Target, the arginine repressor from Planctomycetota: MIPKAERQKVLLTIVRNHRPANQHEIVALMRRSGWKVTQASVSRDVHELGVVKANGHYAVLNDLPAGPASAAAAEQAQRMRGLITGASAVGSHLLVVRTVVGAASTVAAAVDDQHLREAVGTLAGDDTIFVAVRSRTAQTRVLNVLRSWMR

Starting binder: MSEEELAKKALKLAIKLIDEYAEEFKKAGYSEKEIKKAKAWIEFFEEAGPESALGFVLEVLKMPNSKNPVIQILAFLVDKAVKEAEEEERNS

Predicted starting complex, target first:
């Protein structure tokens, strides 16, 4: 039994569905769902899960639309275009990224520079990168970033 | 035993093997940091569950000629651990 993972899944569902304005609302909604939680445990889960306050509500960082692309983000995508030849999800915790020969370290550094809380590490070969991620949700977000670099 | 369970068993064996081979890796020129990083990756995927363990094992085995020293350690250990796990299954 892994009650922390199940608790955190409920918290994410609450944030996505109710857009709570403060952590007291999160606590109240979780208790309504039958979970014995404290303000301290909710605060820790919020931090661990990449839940942020945006536009007056708590939201999952990975769900936020990219705002108008900053010049730096657009330039990064331009630099990466042509270096990545493929990206695949493998299981729920791994991404395999294919690159042109010699480009893997450059692309891996760009993944690391994104400060994606979902990517816990990278290993770059010559033309292949392993990206470890925390969850399927993290996997999807990182994959979307990689695919935005391929366009 | 399923491929997923075999992969998870192989990663458990690899955790033990990396400690047993640590001196041999150092003699071969791998740093303590590289060995610890390989161990951390094995531990992460052993804990990630059978599907992710299988995926990691299969992808590592495709990279026997990597120039990355951490991947070199992983490929050696995972290959050895899979063979040992298969031998244990045959003999049980």
């Amino acid at each position: 039994m892994i009650p922390k993972a199940e608790r955190q899944k409920v918290l994410l569902t609450i944030v996505r569905n109710h857009r709570p304005a403060n952590q007291h609302e999160i606590v109240a909604l979780m208790r309504r769902s039958g979970w014995k939680v404290t303000q301290a445990s909710v605060s820790r889960d919020v931090h661990e899960l990449g839940v942020v306050k945006a536009n007056g509500h708590y939201a999952v960082l990975n769900d936020l639309p990219a705002g108008p692309a900053s010049a730096a983000a657009a330039e990064q995508a331009q630099r990466m275009r042509g270096l990545i030849t493929g990206a695949s999800a493998v299981g729920s915790h791994l991404l395999v990224v294919r690159t042109v020969v010699g480009a893997a370290s450059t692309v891996a550094a760009a993944v690391d520079d994104q400060h994606l809380r979902e990517a816990v590490g990278t290993l770059a070969g010559d033309d292949t990168i392993f990206v470890a991620v925390r969850s399927r949700t993290a996997q999807t977000r990182v994959l979307n970033v990689l695919r935005s670099w391929m366009r | 035993m399923s491929e997923e369970e075999l992969a998870k068993k192989a990663l458990k064996l690899a955790i033990k093997l990396i400690d047993e081979y640590a001196e041999e890796f150092k003699k071969a020129g791998y740093s303590e940091k590289e060995i610890k990083k390989a161990k951390a990756w094995i531990e992460f995927f052993e804990e990630a569950g059978p599907e992710s363990a299988l995926g990691f094992v299969l992808e590592v085995l495709k990279m026997p000629n990597s120039k990355n020293p951490v991947i070199q350690i992983l490929a050696f250990l995972v290959d050895k651990a899979v063979k040992e796990a298969e031998e244990e299954e045959r003999n049980s």

All structures and binding effects described here are computational predictions, and none has been measured.

## Mutant 1

Are the binder replacements Ser52Gln and Glu59Lys likely to hurt the interaction with the target?

Prediction: Yes, badly, so the starting design remains the running best. Gln52 keeps serine's hydrogen bonds to the backbone of target Ser92 and His93, but trades its other His93 contacts for Gly91 and Ser92. Binder Glu51 loses touch with Gly91. Lys59, like the glutamate, lies against target Val90, Leu94, Val96 and Phe130, leaving a charge on a nonpolar patch. Either replacement could be responsible.

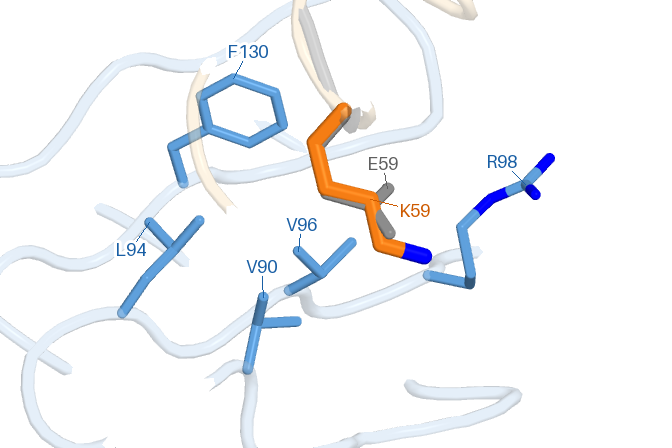
Glu59Lys near target Val90, Leu94, Val96 and Phe130, with the old side chain gray, the new one orange and target residues blue. Throughout, dashed lines are the polar contacts of just the one model drawn; the text follows the consensus of the predictions, so the two can differ.

## Mutant 2

Glu59Thr: keep or toss, binding-wise?

Prediction: Keep; binding improves, and this becomes the running best. Of the target residues that glutamate reached from helix 3, the shorter threonine touches only Phe130. Binder Phe56 now meets that ring too. Binder Ser52 exchanges its hydrogen bond to the His93 side chain for one to the Val90 backbone, while binder Lys37 leaves Leu123. The likely benefit is that a charged group no longer has to shed water against a hydrophobic surface.

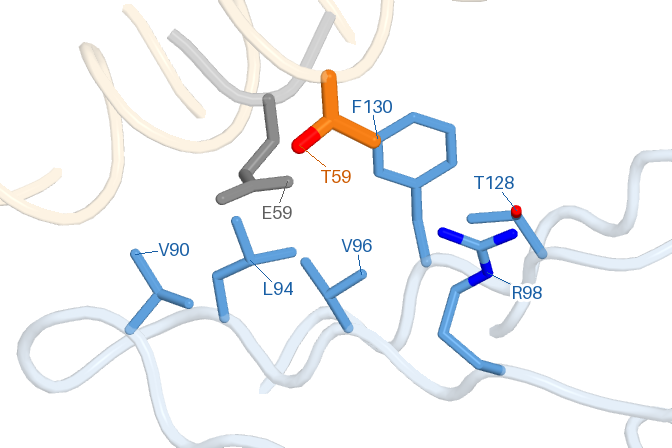
Glu59Thr with target Val90, Leu94, Val96 and Phe130.

## Mutant 3

Does Ser52Thr make the binder less effective at binding the target?

Prediction: Yes, less effective than the running best, which stays. Serine, early in helix 3, hydrogen-bonds to the backbone of target Val90, Ser92 and His93. Threonine still touches His93 but loses the bond to its backbone, and binder Phe45 also parts from His93. The added methyl group probably makes it harder to seat the hydroxyl against this loop.

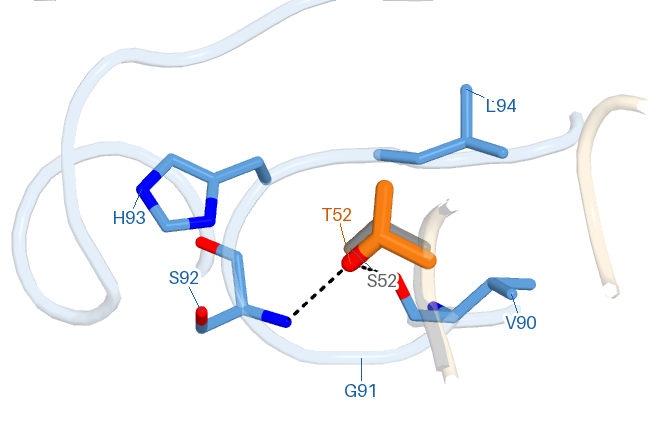
Ser52Thr beside target Val90, Ser92 and His93.

## Mutant 4

Is the Glu51Ser and Ile71Phe variant a gain, a loss or neutral for binding?

Prediction: A loss, and neither replacement is kept. Ser51 only grazes target Gly91, where glutamate rested. In helix 4, Phe71 extends beyond isoleucine's contact with target Leu123 to Ala124, Gly125 and Phe130. Binder Ser52 also switches from the Val90 backbone back to the His93 side chain. Wider contact does not ensure a better fit, though the cost cannot be assigned to either replacement alone.

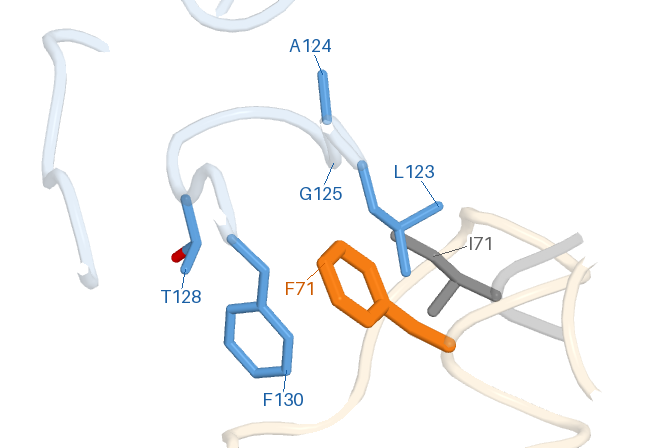
Ile71Phe with target Leu123, Ala124, Gly125 and Phe130.

## Mutant 5

Are Phe44Lys and Phe45Gly together favourable or unfavourable for binding?

Prediction: Strongly unfavourable, and the running best stands. These helix 2 rings cover target His93 and Ala132, with Phe44 also reaching Val120 and Phe45 reaching Leu94. The mutant cannot be placed reliably on the target, so its contacts are unknown. Replacing the rings with a charge and a helix-weakening glycine presumably dismantles a hydrophobic anchor.

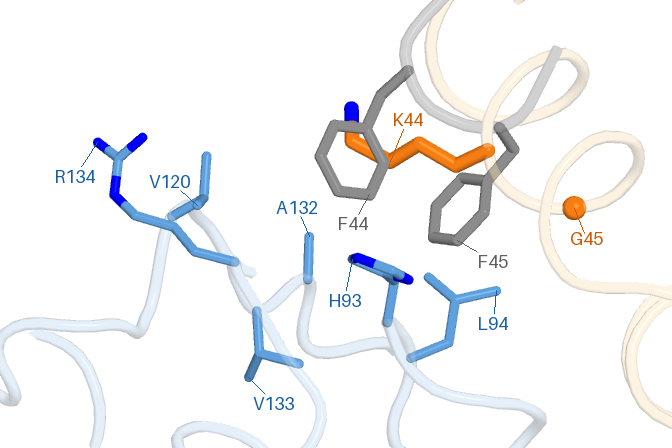
Phe44Lys and Phe45Gly with target His93, Leu94, Val120 and Ala132.

## Mutant 6

Is Lys9Gln likely to harm the interaction?

Prediction: No, it probably stays the same, and Lys9 is retained. Neither residue makes lasting contact with the target from helix 1, so removing this charge appears to matter little.

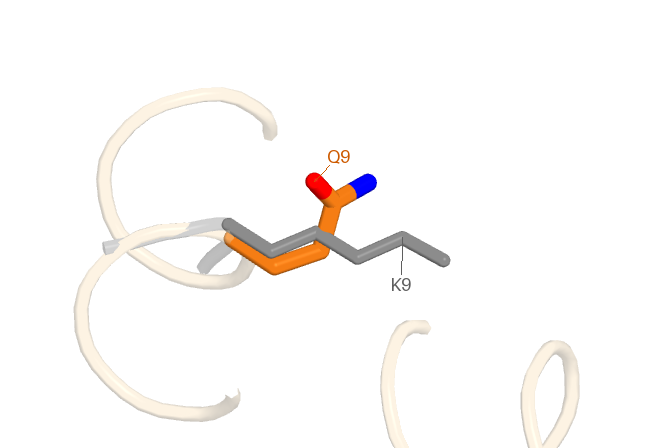
Lys9Gln, with no target residue near enough to be drawn.

## Mutant 7

Phe44Val with Glu51Asp: keep or toss?

Prediction: Toss; binding is far worse than in the running best. Valine gives up the ring's contacts with target His93, Val120 and Ala132. Asp51 stays against Gly91 and adds hydrogen bonds to target Ser92, while binder Ser52 again trades the Val90 backbone for the His93 side chain. The missing ring is the likelier cause, consistent with mutant 5, although neither mutant isolates it.

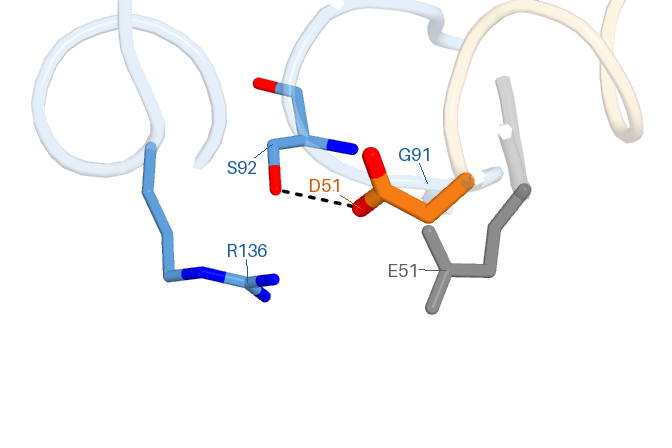
Glu51Asp near target Gly91 and Ser92.

## Mutant 8

Does Leu6Ile render the binder less effective?

Prediction: No, about equally effective, and it is not carried forward. This helix 1 position has no consistent target contact before or after, and rearranging the branch of its hydrophobic side chain seems to be tolerated.

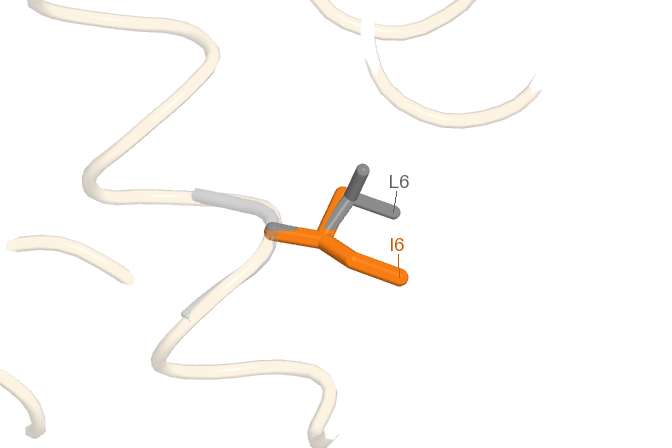
Leu6Ile, which has no target residue close enough to show.

## Mutant 9

Should Trp41Phe be labelled a gain, a loss or neutral for binding?

Prediction: A large loss, so Trp41 stays. From helix 2, tryptophan spans target Gly121, Thr122 and Leu123 on one strand and Phe130 and Ala132 on another. Phenylalanine keeps the first stretch but misses Phe130 and Ala132. Being aromatic is apparently not enough here, because bridging the strands takes the breadth of the indole.

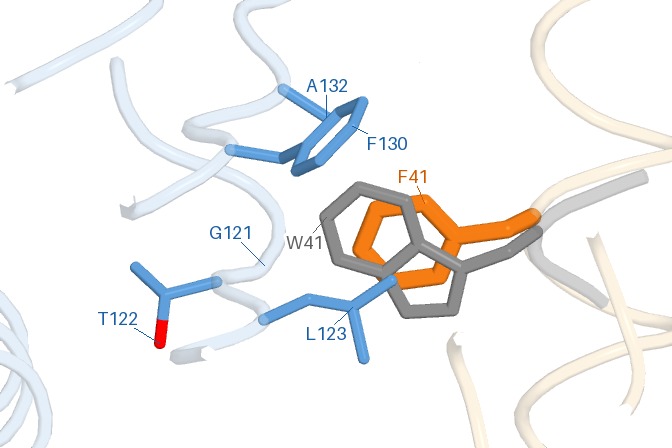
Trp41Phe against target Gly121, Thr122, Leu123, Phe130 and Ala132.

## Mutant 10

Is Ser52Ala favourable or unfavourable for binding?

Prediction: Very unfavourable, and Ser52 is kept. Alanine still touches target His93, but the hydrogen bonds to the backbone of Val90, Ser92 and His93 vanish. Binder Phe56 leaves Phe130, and new contacts from binder Lys37, Thr59 and Asn68 to target Leu123, Leu94 and Ala124, respectively, do not compensate. Alongside the threonine and glutamine mutants, this suggests that the site needs a hydroxyl on a very small side chain.

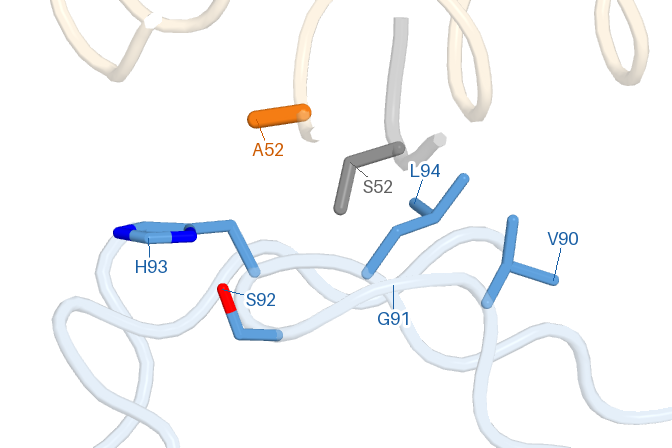
Ser52Ala beside target Val90, Ser92 and His93.

## Mutant 11

Are Met63His and Ile71Leu likely to hurt the interaction?

Prediction: No, it probably holds steady, and the running best is unchanged. In the loop after helix 3, His63 keeps methionine's contact with target Thr128 but loses Phe130. Leu71 stays on Leu123 and picks up Phe130, while binder Thr59 gains target Val96. The changes may offset one another, or each may simply be minor.

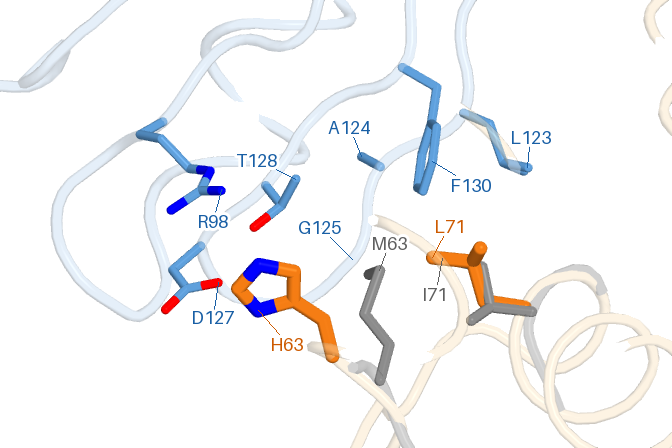
Met63His and Ile71Leu around target Leu123, Thr128 and Phe130.

## Mutant 12

Val60Ile: keep or toss, as far as binding goes?

Prediction: Either, since binding is essentially unaffected; the running best keeps valine. Both side chains rest on target Phe130 from helix 3, and isoleucine's extra carbon finds no new partner.

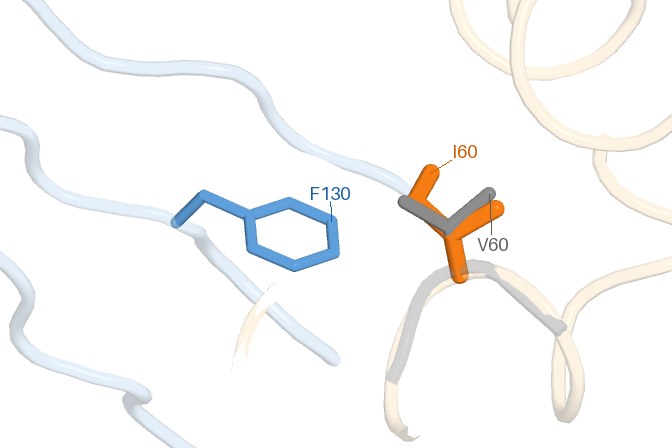
Val60Ile next to target Phe130.

## Mutant 13

Do Gly49Asp and Ser66Asp make the binder less effective?

Prediction: No, more effective, and both enter the new running best. Gly49, in the loop before helix 3, hardly reached target His93. Asp49 fits against Gly91, Ser92 and His93, hydrogen-bonding to the Ser92 backbone and the His93 side chain.

In the loop before helix 4, Ser66 only brushed target Gly125. Asp66 contacts Gly125 and Asp126 and hydrogen-bonds to the latter's backbone. This brings like charges close, but binder Lys67 now forms a salt bridge and a backbone hydrogen bond with Asp126, which may offset the repulsion. Either loop, or both, could supply the gain.

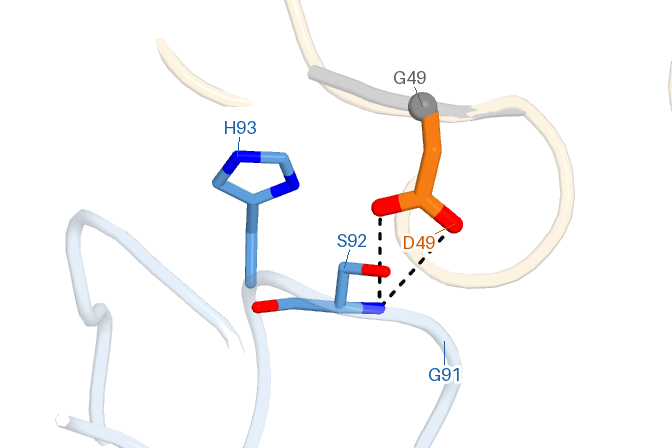
Gly49Asp with target Gly91, Ser92 and His93.

## Mutant 14

Is Leu74Ile a gain, a loss or neutral for binding?

Prediction: Neutral, and it is not adopted. Both residues only skim target Leu123 from helix 4. Binder Phe45 loses contact with His93 and binder Lys67 loses its salt bridge to Asp126, which hints that neither interaction is essential alone.

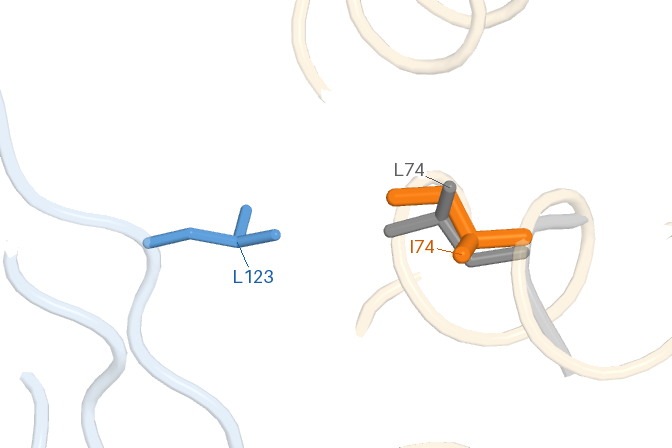
Leu74Ile near target Leu123.

## Mutant 15

Is the pair Phe56Tyr and Val60Tyr favourable or unfavourable for binding?

Prediction: Highly unfavourable, so the running best stands. Both original residues lean on target Phe130, and both tyrosines leave it as the binder shifts position. Tyr56 meets Val90 and Val96, while Tyr60 touches Thr128 and hydrogen-bonds to the Asp126 backbone. Binder Phe45 and Val57 take over at Phe130, but Phe45 loses His93 and Ala132, and binder Phe44 loses Val120. Added bulk and polarity probably push helix 2 out of place, though the tyrosines' separate effects are unknown.

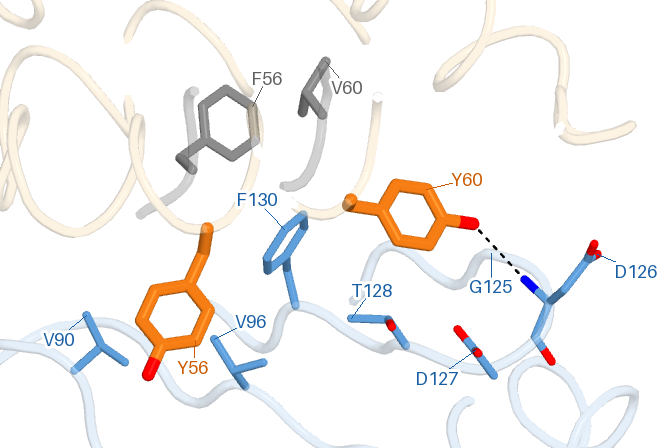
Phe56Tyr and Val60Tyr with target Val90, Val96, Asp126, Thr128 and Phe130, the old binder laid onto the new pose.

## Mutant 16

Would Asp66Phe and Lys67Leu be likely to hurt the interaction?

Prediction: Yes, they likely do, and both are dropped. Asp66 and Lys67 held the target's Gly125–Asp126 loop through hydrogen bonds and a salt bridge, whereas neither new residue stays in contact. The like-charge pairing is gone, but hydrophobic side chains seem to offer this polar loop little in return.

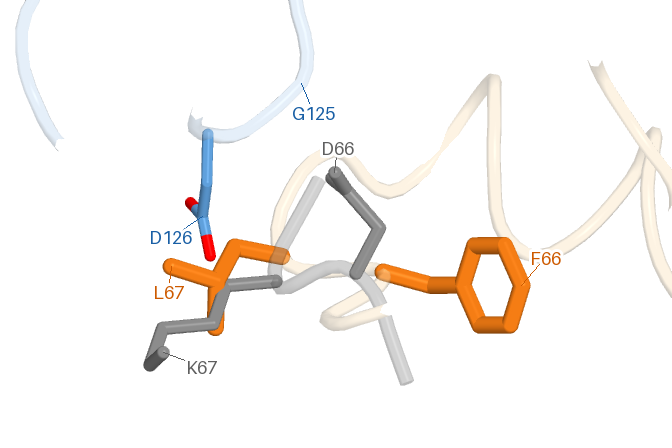
Asp66Phe and Lys67Leu near target Gly125 and Asp126.

## Mutant 17

Val60Leu: keep or toss for binding?

Prediction: Either; binding is about the same, and valine stays. Leucine touches target Phe130 as valine and isoleucine do, suggesting that any of these aliphatic side chains is adequate.

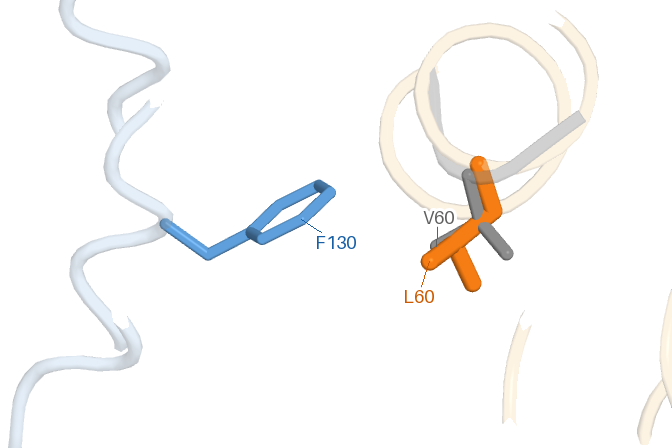
Val60Leu next to target Phe130.

## What the predictions favor

The overall best is mutant 13, which carries Glu59Thr, Gly49Asp and Ser66Asp. It has a confidently modelled interface and is predicted to bind far better than the starting design.

Final binder: MSEEELAKKALKLAIKLIDEYAEEFKKAGYSEKEIKKAKAWIEFFEEADPESALGFVLTVLKMPNDKNPVIQILAFLVDKAVKEAEEEERNS

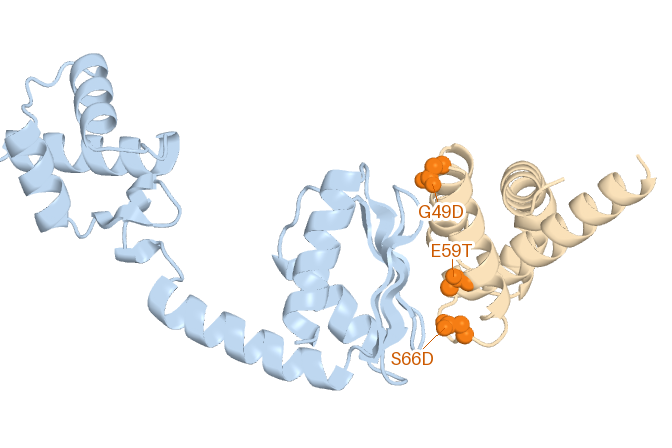
The final complex, with the target pale blue, the binder pale orange and side chains that differ from the start as orange spheres.

The predictions favor large aromatic side chains over the target's strands. Binder Trp41 bridges Gly121–Leu123 to Phe130 and Ala132, with Phe44 and Phe45 covering the neighbouring His93, Leu94, Val120 and Ala132. Around target Phe130, they favor phenylalanine at binder position 56, small uncharged threonine at 59, and valine, isoleucine or leucine at 60.

The target's loops call for polar partners. Binder Ser52 suits the backbone from Val90 to His93 better than any replacement tried. Aspartates at 49 and 66, introduced together, add hydrogen bonds to that loop and to target Asp126, which Lys67 also engages. The conservative replacements at binder positions 6, 9 and 74 make little predicted difference.

The modelled results argue against shrinking the helix 2 aromatics, enlarging Ser52 or removing its hydroxyl, placing a charge at 59, putting tyrosines at both 56 and 60, and making 66 and 67 hydrophobic together.